The starting design was a 94-residue helical minibinder against the thioredoxin-dependent peroxiredoxin of Candidatus Methanomassiliicoccus intestinalis.

Target: MSDTQLKSGDDAPSFKLDSAEGEISLSDFKKIILYFYSKDNTSGCTKQAVSFNESYESFKKMEYEIIGISKDTVSSHKKFAEKYGLKFHLLSDPDCKTAEAYGVRKEKMMYGKKVMGTVRSAFIIEEGKIVSALYNIKAESSAESVLEALKINE

Starting binder: QSEFEKMFEEMFPVRDELVKLVEKNPKVSEKKMIKLKAPVLRKFKKKYGKEHDKIIKKYAKSDDEDFVRLLQKYHDDEEMMDVLHVDEFLSLLN

Modelled complex:
């Protein structure tokens, strides 16, 4: 169940997670661009955050809130957002339960040992429903991938 | 502390240098970032490469709990993985 990838029409798994702006829930916003990343300040995750930030005004005009989720602490998220001038919310999912519910955790092998990684993903959510689920997206074009998905689902 | 833990402690300063390169160059292409990181990683490999290779081979054969825990802790840290997998990283320059 929690490992199953989501698709258009599914109920968005609920969440209630901490951020620098306080606790944020799925139900706080009607229209959400939600994305998952693995770790603050890394090259890929920085490019992804900057990509979404460059398109922030475009998403706001369409009335979407941008929300990024990783297992990093609120303190780490605050520093990351300040460093790059990020205008959107970063939520802390330290036990990865929200990531699991969205189907973005994947087992991989490293030196013959099992580790759990994060699949770079984004979701268009409207009124608690998945409009589009984008798995395995590229960091530097993440916002473009979401904008293209919005165009298709007009 | 285990020798695998000590290996990661030796990698942290190198990892931090790489993160500073990311900070200064947040929009550069993946290819350009590889070129920026390469001099730092070549220096690291000369100093620690053989020692760390031995440690990794030893622990990969073991059922050591700390080995798995530290892999789980750091596998999502791209710059730490660049340091850990320095040979694979440097091969990308070809």
């Amino acid at each position: 169940m929690s490992d199953t990838q989501l698709k258009s029409g599914d109920d968005a798994p609920s969440f209630k997670l901490d951020s620098a702006e306080g606790e944020i829930s799925l139900s706080d916003f009607k229209k959400i661009i939600l994305y998952f990343y693995s770790k603050d300040n890394t090259s890929g995750c920085t490019k992804q955050a900057v990509s979404f930030n460059e398109s922030y005004e475009s998403f706001k005009k369409m009335e979407y809130e941008i929300i990024g989720i990783s297992k990093d602490t609120v303190s780490s998220h605050k520093k990351f957002a300040e460093k790059y001038g990020l205008k959107f919310h970063l939520l802390s999912d330290p036990d990865c339960k929200t990531a699991e519910a969205y189907g973005v955790r994947k087992e991989k092998m490293m030196y013959g040992k099992k580790v759990m990684g994060t699949v770079r993903s984004a979701f268009i959510i409207e009124e608690g429903k998945i409009v589009s689920a984008l798995y395995n997206i590229k960091a530097e074009s993440s916002a473009e991938s979401v904008l293209e998905a919005l165009k298709i689902n007009e | 502390q285990s020798e695998f833990e000590k290996m990661f402690e030796e990698m942290f300063p190198v990892r931090d240098e790489l993160v500073k390169l990311v900070e200064k160059n947040p929009k550069v292409s993946e290819k350009k970032m590889i070129k920026l990181k390469a001099p730092v990683l070549r220096k690291f490999k000369k100093k620690y490469g053989k020692e760390h290779d031995k440690i990794i081979k030893k622990y990969a054969k073991s059922d050591d709990e700390d080995f798995v825990r530290l892999l789980q802790k750091y596998h999502d840290d791209e710059e730490m993985m660049d340091v850990l997998h320095v040979d694979e990283f440097l091969s990308l320059l070809n």

Binder helix 1 and the following loop lay against target S43, T46, V50, K83 and Y84. Helices 2 to 4 gathered around the target's M110 to G117 stretch, while the acidic run D76 to E79 met target S38, K39, T42 to G44 and K71. All structures and outcomes here were computed, and none was confirmed by experiment.

Each mutant was compared with the reference, the best design up to that point. Residues belong to the binder unless marked as the target's.

## Mutant 1: V22->A/D76->N

V22, in helix 1, rested on target S43 and T46. Loop residue D76 touched target S38 and formed a salt bridge with target K71. When binding was assessed, this mutant was predicted to bind less strongly than the reference.

A22 no longer reached target T46. N76 gained a backbone hydrogen bond to target S38 but had no charge for the salt bridge. Either loss could have been responsible.

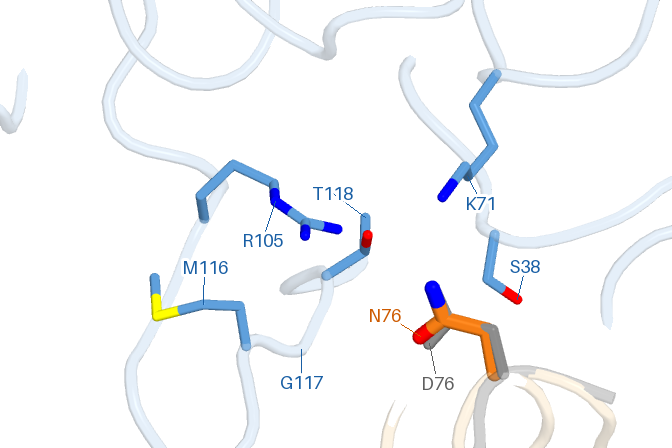
D76->N near target S38, K71 and R105, with the old side chain gray, the new one orange and target residues blue. These views use one predicted model apiece and draw its polar contacts as dashes; the description keeps to bonds found in a majority of the models.

## Mutant 2: P26->T

P26, in the loop after helix 1, leaned on target Y84. Think of P26->T as a neutral substitution for predicted binding.

Threonine kept that contact, although neighboring K27 came off target V50. Another small side chain could apparently stand in for the proline ring. The reference stayed unchanged.

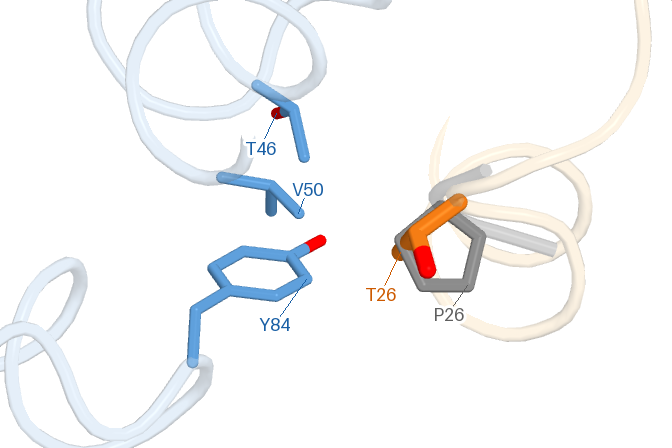
P26->T with target T46, V50 and Y84.

## Mutant 3: R15->W/V22->I

R15, in helix 1, sat close to the like-charged target K39, and V22 touched target S43 and T46. Against the reference, R15->W/V22->I came out stronger in the prediction.

W15 made no lasting contact, but the repulsion was gone. I22 additionally reached target T42, and E78 and E79 gained hydrogen bonds to target S43. Charge relief and fuller packing were both plausible causes, and the pair went forward as the new reference.

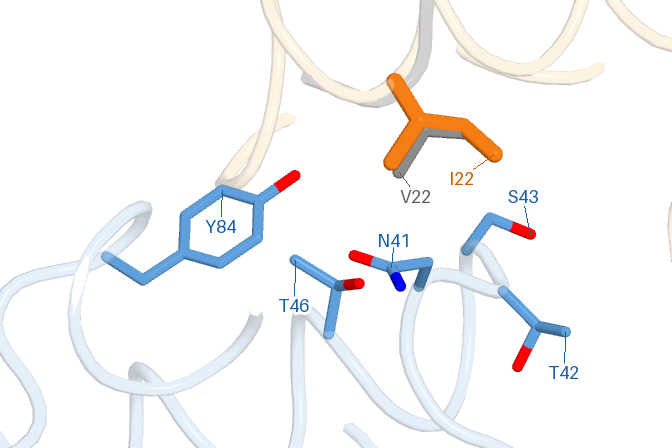
V22->I with target T42, S43 and T46.

## Mutant 4: P26->T/D76->W

P26 lay on target Y84, while D76 touched target S38 and paired with target K71. These substitutions yielded a binder predicted to grip the target far less firmly than the reference.

No reliable pose emerged. Since P26->T alone had been neutral earlier, suspicion fell on tryptophan, which put a bulky, uncharged ring in a polar site.

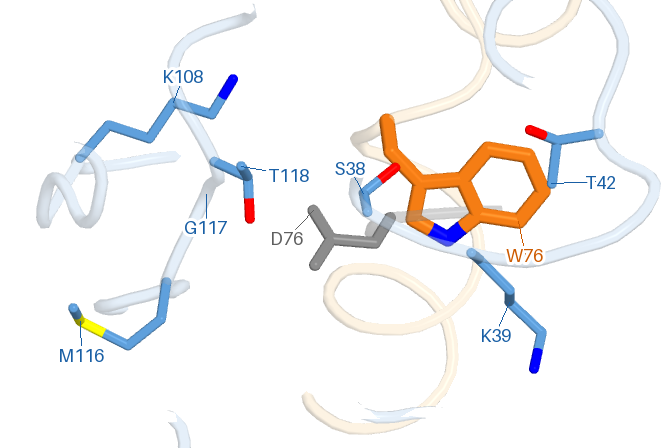
D76->W with target S38, K39 and M116.

## Mutant 5: A60->G

A60, in helix 2, sat against target Y111 and made a backbone hydrogen bond to target K113. The mutant was predicted to bind far less strongly than the reference.

It could not be placed with confidence. Glycine removes the methyl group and tends to loosen helices, so it may have disturbed both contacts.

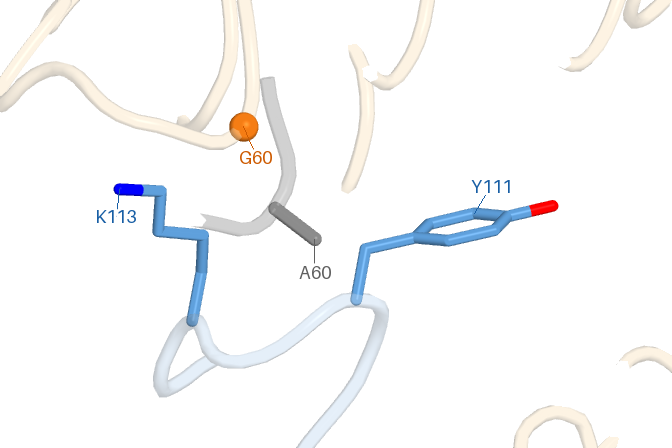
A60->G with target Y111 and K113.

## Mutant 6: I22->L/E79->N

I22 covered target T42, S43 and T46. E79, in helix 4, touched target T42 and hydrogen-bonded to both the side chain and backbone of target S43. This pair amounted to a downgrade in modelled binding.

L22 kept the same partners. N79 instead bonded to the backbone of target N41, and E78 also lost its bond to target S43. The thinner network around that serine was the likelier cause, though leucine was not tested alone.

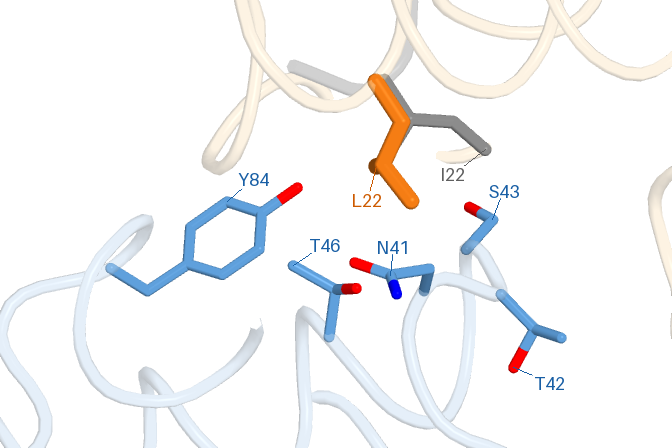
I22->L with target T42, S43 and T46.

## Mutant 7: D76->V

D76 still held its contact with target S38 and its salt bridge to target K71. D76->V versus the reference was far weaker by prediction.

There was no trustworthy pose, and this time the substitution stood alone. Valine is close to aspartate in size, which suggested that the site needed the carboxylate's chemistry.

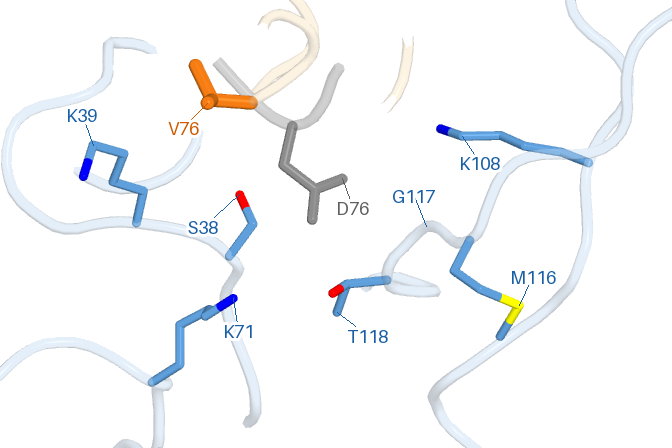
D76->V with target S38, K39 and K71.

## Mutant 8: L84->D

L84, in helix 4, only grazed target Y111 in the reference. L84->D gave a binder expected to hold the target far less firmly.

The complex had no dependable arrangement. So light a contact hardly explained that, but a charge may have been costly beside the aromatic ring or within the binder's own packing.

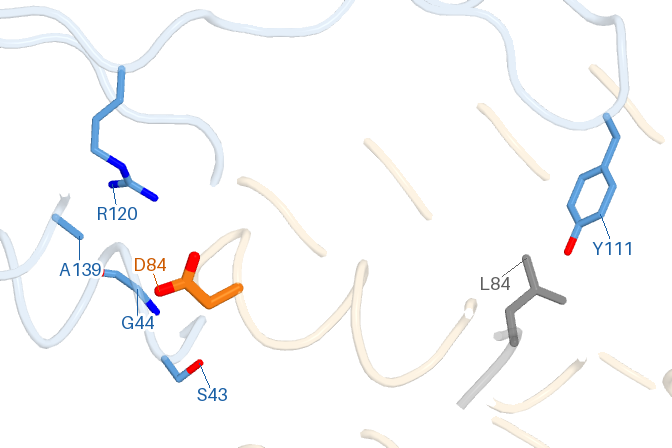
L84->D, overlaid on the earlier design's pose, with target S43, G44 and Y111.

## Mutant 9: E23->Q/E79->R

E23, in helix 1, formed a salt bridge with target K83, and E79 hydrogen-bonded to target S43. Computed binding for this mutant was far weaker than for the reference.

Q23 merely brushed target N41, K83 and Y84, while R79 kept only the contact with target T42. New contacts elsewhere, including a bridge from D76 to target R105, did not compensate. Removing two acids and adding a base probably suited this lysine-rich face poorly.

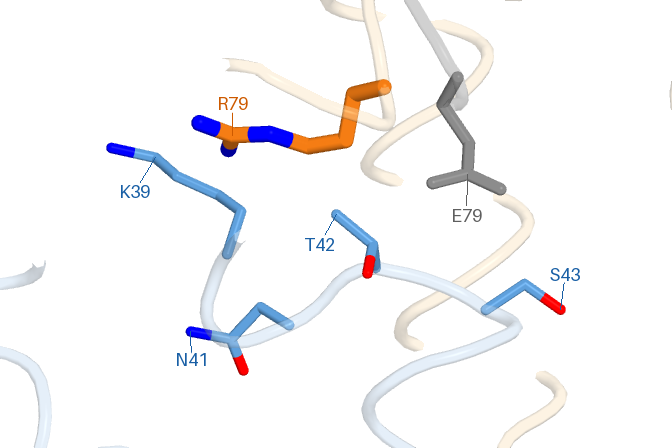
E79->R with target K39, N41, T42 and S43.

## Mutant 10: K27->N

Loop residue K27 lay on target V50 and formed a salt bridge with target E54. Think of K27->N as a predicted upgrade to binding.

N27 stayed on target V50 and hydrogen-bonded to target K47 and E54, while E30 gained a backbone bond to target E140. An amide both donates and accepts hydrogen bonds, so it probably suited these oppositely charged neighbors better than lysine did. This became the reference.

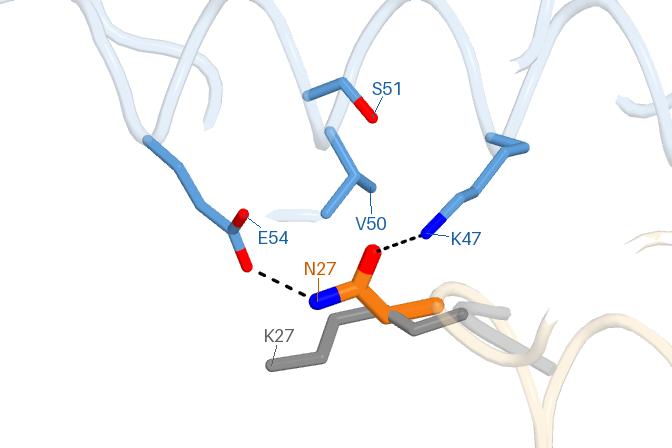
K27->N with target K47, V50 and E54.

## Mutant 11: P26->K/I56->E/H85->R

P26 touched target Y84. I56 in helix 2 and H85 in a loop both pressed against target Y111, with H85 also hydrogen-bonding to it. Set against the reference, the triple mutant's predicted binding was far weaker.

No convincing pose was found. All three substitutions put charges beside tyrosine rings, a plausible problem, but their effects could not be separated.

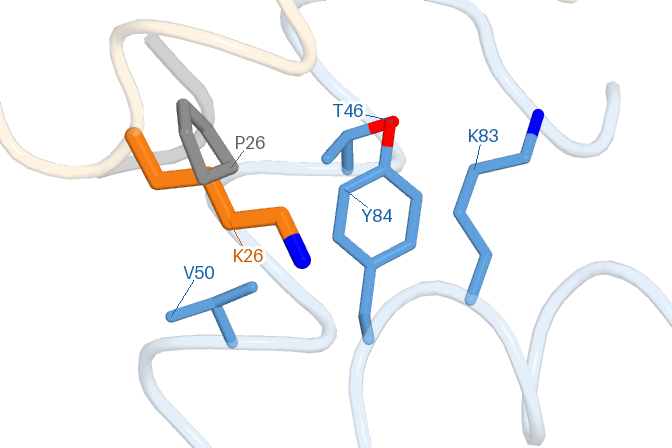
P26->K, overlaid on the earlier design's pose, with target V50, K83 and Y84.

## Mutant 12: D63->F

D63, in the loop between helices 2 and 3, made a salt bridge with target K113. D63->F produced a far looser predicted grip than the reference had.

Its placement was uncertain. Phenylalanine cannot form that bridge, and its bulk may also have disturbed the loop.

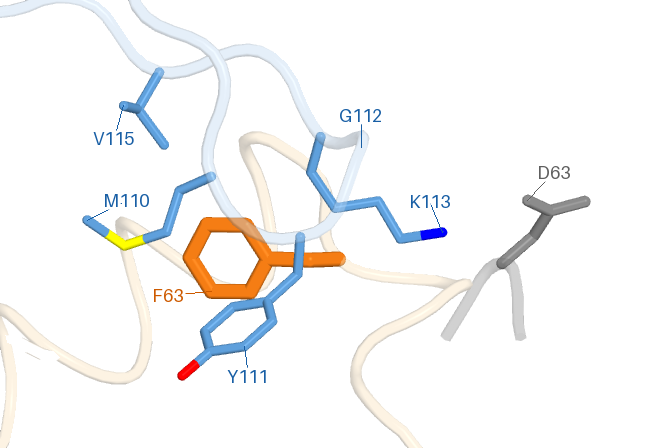
D63->F, overlaid on the earlier design's pose, with target Y111, G112 and K113.

## Mutant 13: E30->G

E30, in helix 2, made a backbone hydrogen bond to target E140, despite their like charges. The mutant was predicted to bind less strongly than the reference.

G30 had no persistent contact, and N27 slipped off target V50. Added flexibility may have cost more than removing the repulsion gained.

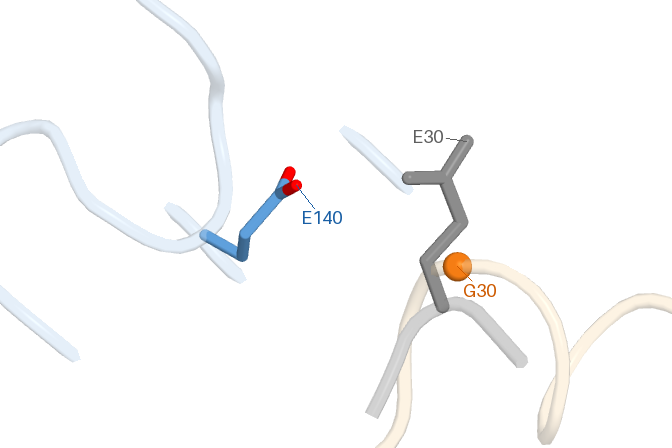
E30->G with target E140.

## Mutant 14: M33->R/Y59->G/D76->A

In helix 2, M33 skimmed target S43 and Y59 skimmed target K113. D76 touched target S38 and paired with target K71. Together the substitutions were a large downgrade in predicted binding.

R33 lay against the like-charged target K47, G59 remained a marginal contact, and A76 lost the salt bridge. I22 also lost its packing on the target. The result fitted the other D76 mutants, though repulsion or a helix glycine could have contributed too.

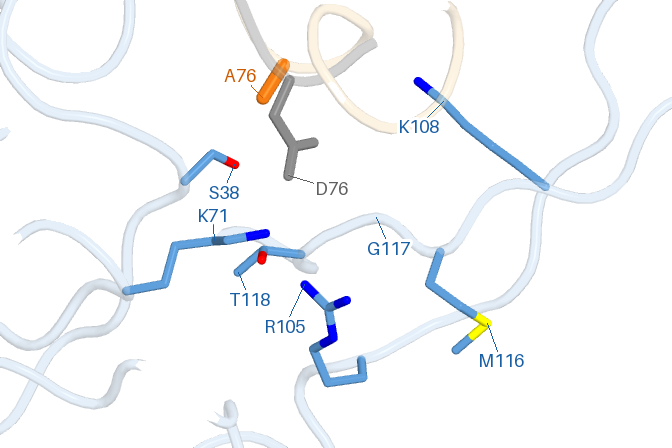
D76->A with target S38, K71 and R105.

## Mutant 15: K46->D/H75->A/H85->M

K46, in helix 2, had no regular target contact. H75, in helix 3, touched target M110 and V115 and bonded to the backbone of target M116. H85 lay on target Y111 and hydrogen-bonded to it. Compared with the reference, this mutant was stronger in modelled binding.

D46 also stayed clear of the target. A75 kept target V115 and made a backbone bond to target K108, while M85 only brushed target M110 and Y111. D76 gained a bond to the backbone of target T118. Alanine may have let that loop settle closer, and the added negative charge may have helped, but no substitution was isolated. All three were kept.

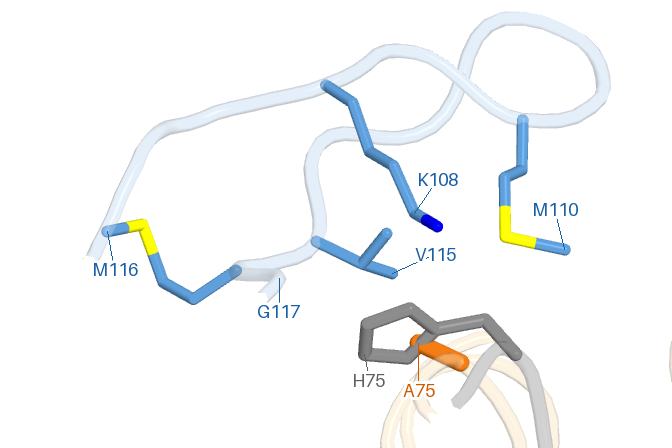
H75->A with target K108, M110, V115 and M116.

## The resulting design

Mutant 15 was the best overall, carrying R15->W/V22->I/K27->N/K46->D/H75->A/H85->M. It had a confidently modelled interface and was predicted to bind far better than the start.

Final binder: QSEFEKMFEEMFPVWDELVKLIEKNPNVSEKKMIKLKAPVLRKFKDKYGKEHDKIIKKYAKSDDEDFVRLLQKYADDEEMMDVLMVDEFLSLLN

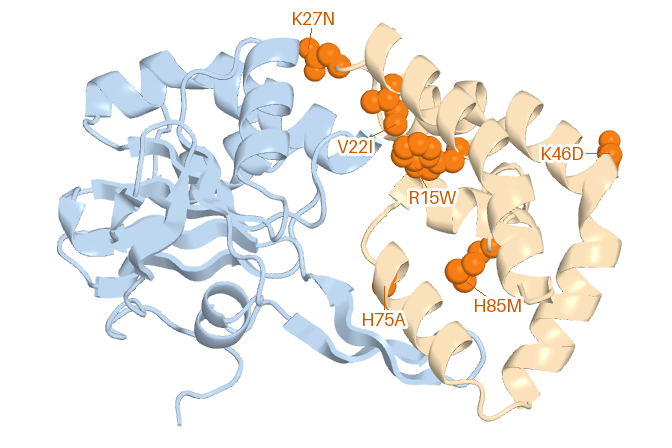
The whole final complex, with the target pale blue, the binder pale orange and side chains that differ from the start as orange spheres.

## What the predictions favored

The predictions favored aspartate at 76, which ended up bridging target K71 and R105 and bonding to target S38 and T118. They also favored an acid at 63 for target K113 and, less directly, glutamates at 23 for target K83 and at 78 and 79 for target S43 and G44.

Target M110, Y111 and K113 were covered by nonpolar I56, A60, F67, V68, L71, M81 and L84, with Q72 bonding to the backbone of target M116. Of these, only A60 and L84 were tested singly. Position 27 preferred asparagine to lysine, and 26 accepted proline or threonine. Isoleucine at 22 and alanine at 75 were favored only as parts of combinations, and neither original histidine at 75 or 85 was essential.

The predictions argued against losing those acids, putting glycine in helix 2, adding charges beside target Y111, or placing positive side chains near the target's lysines.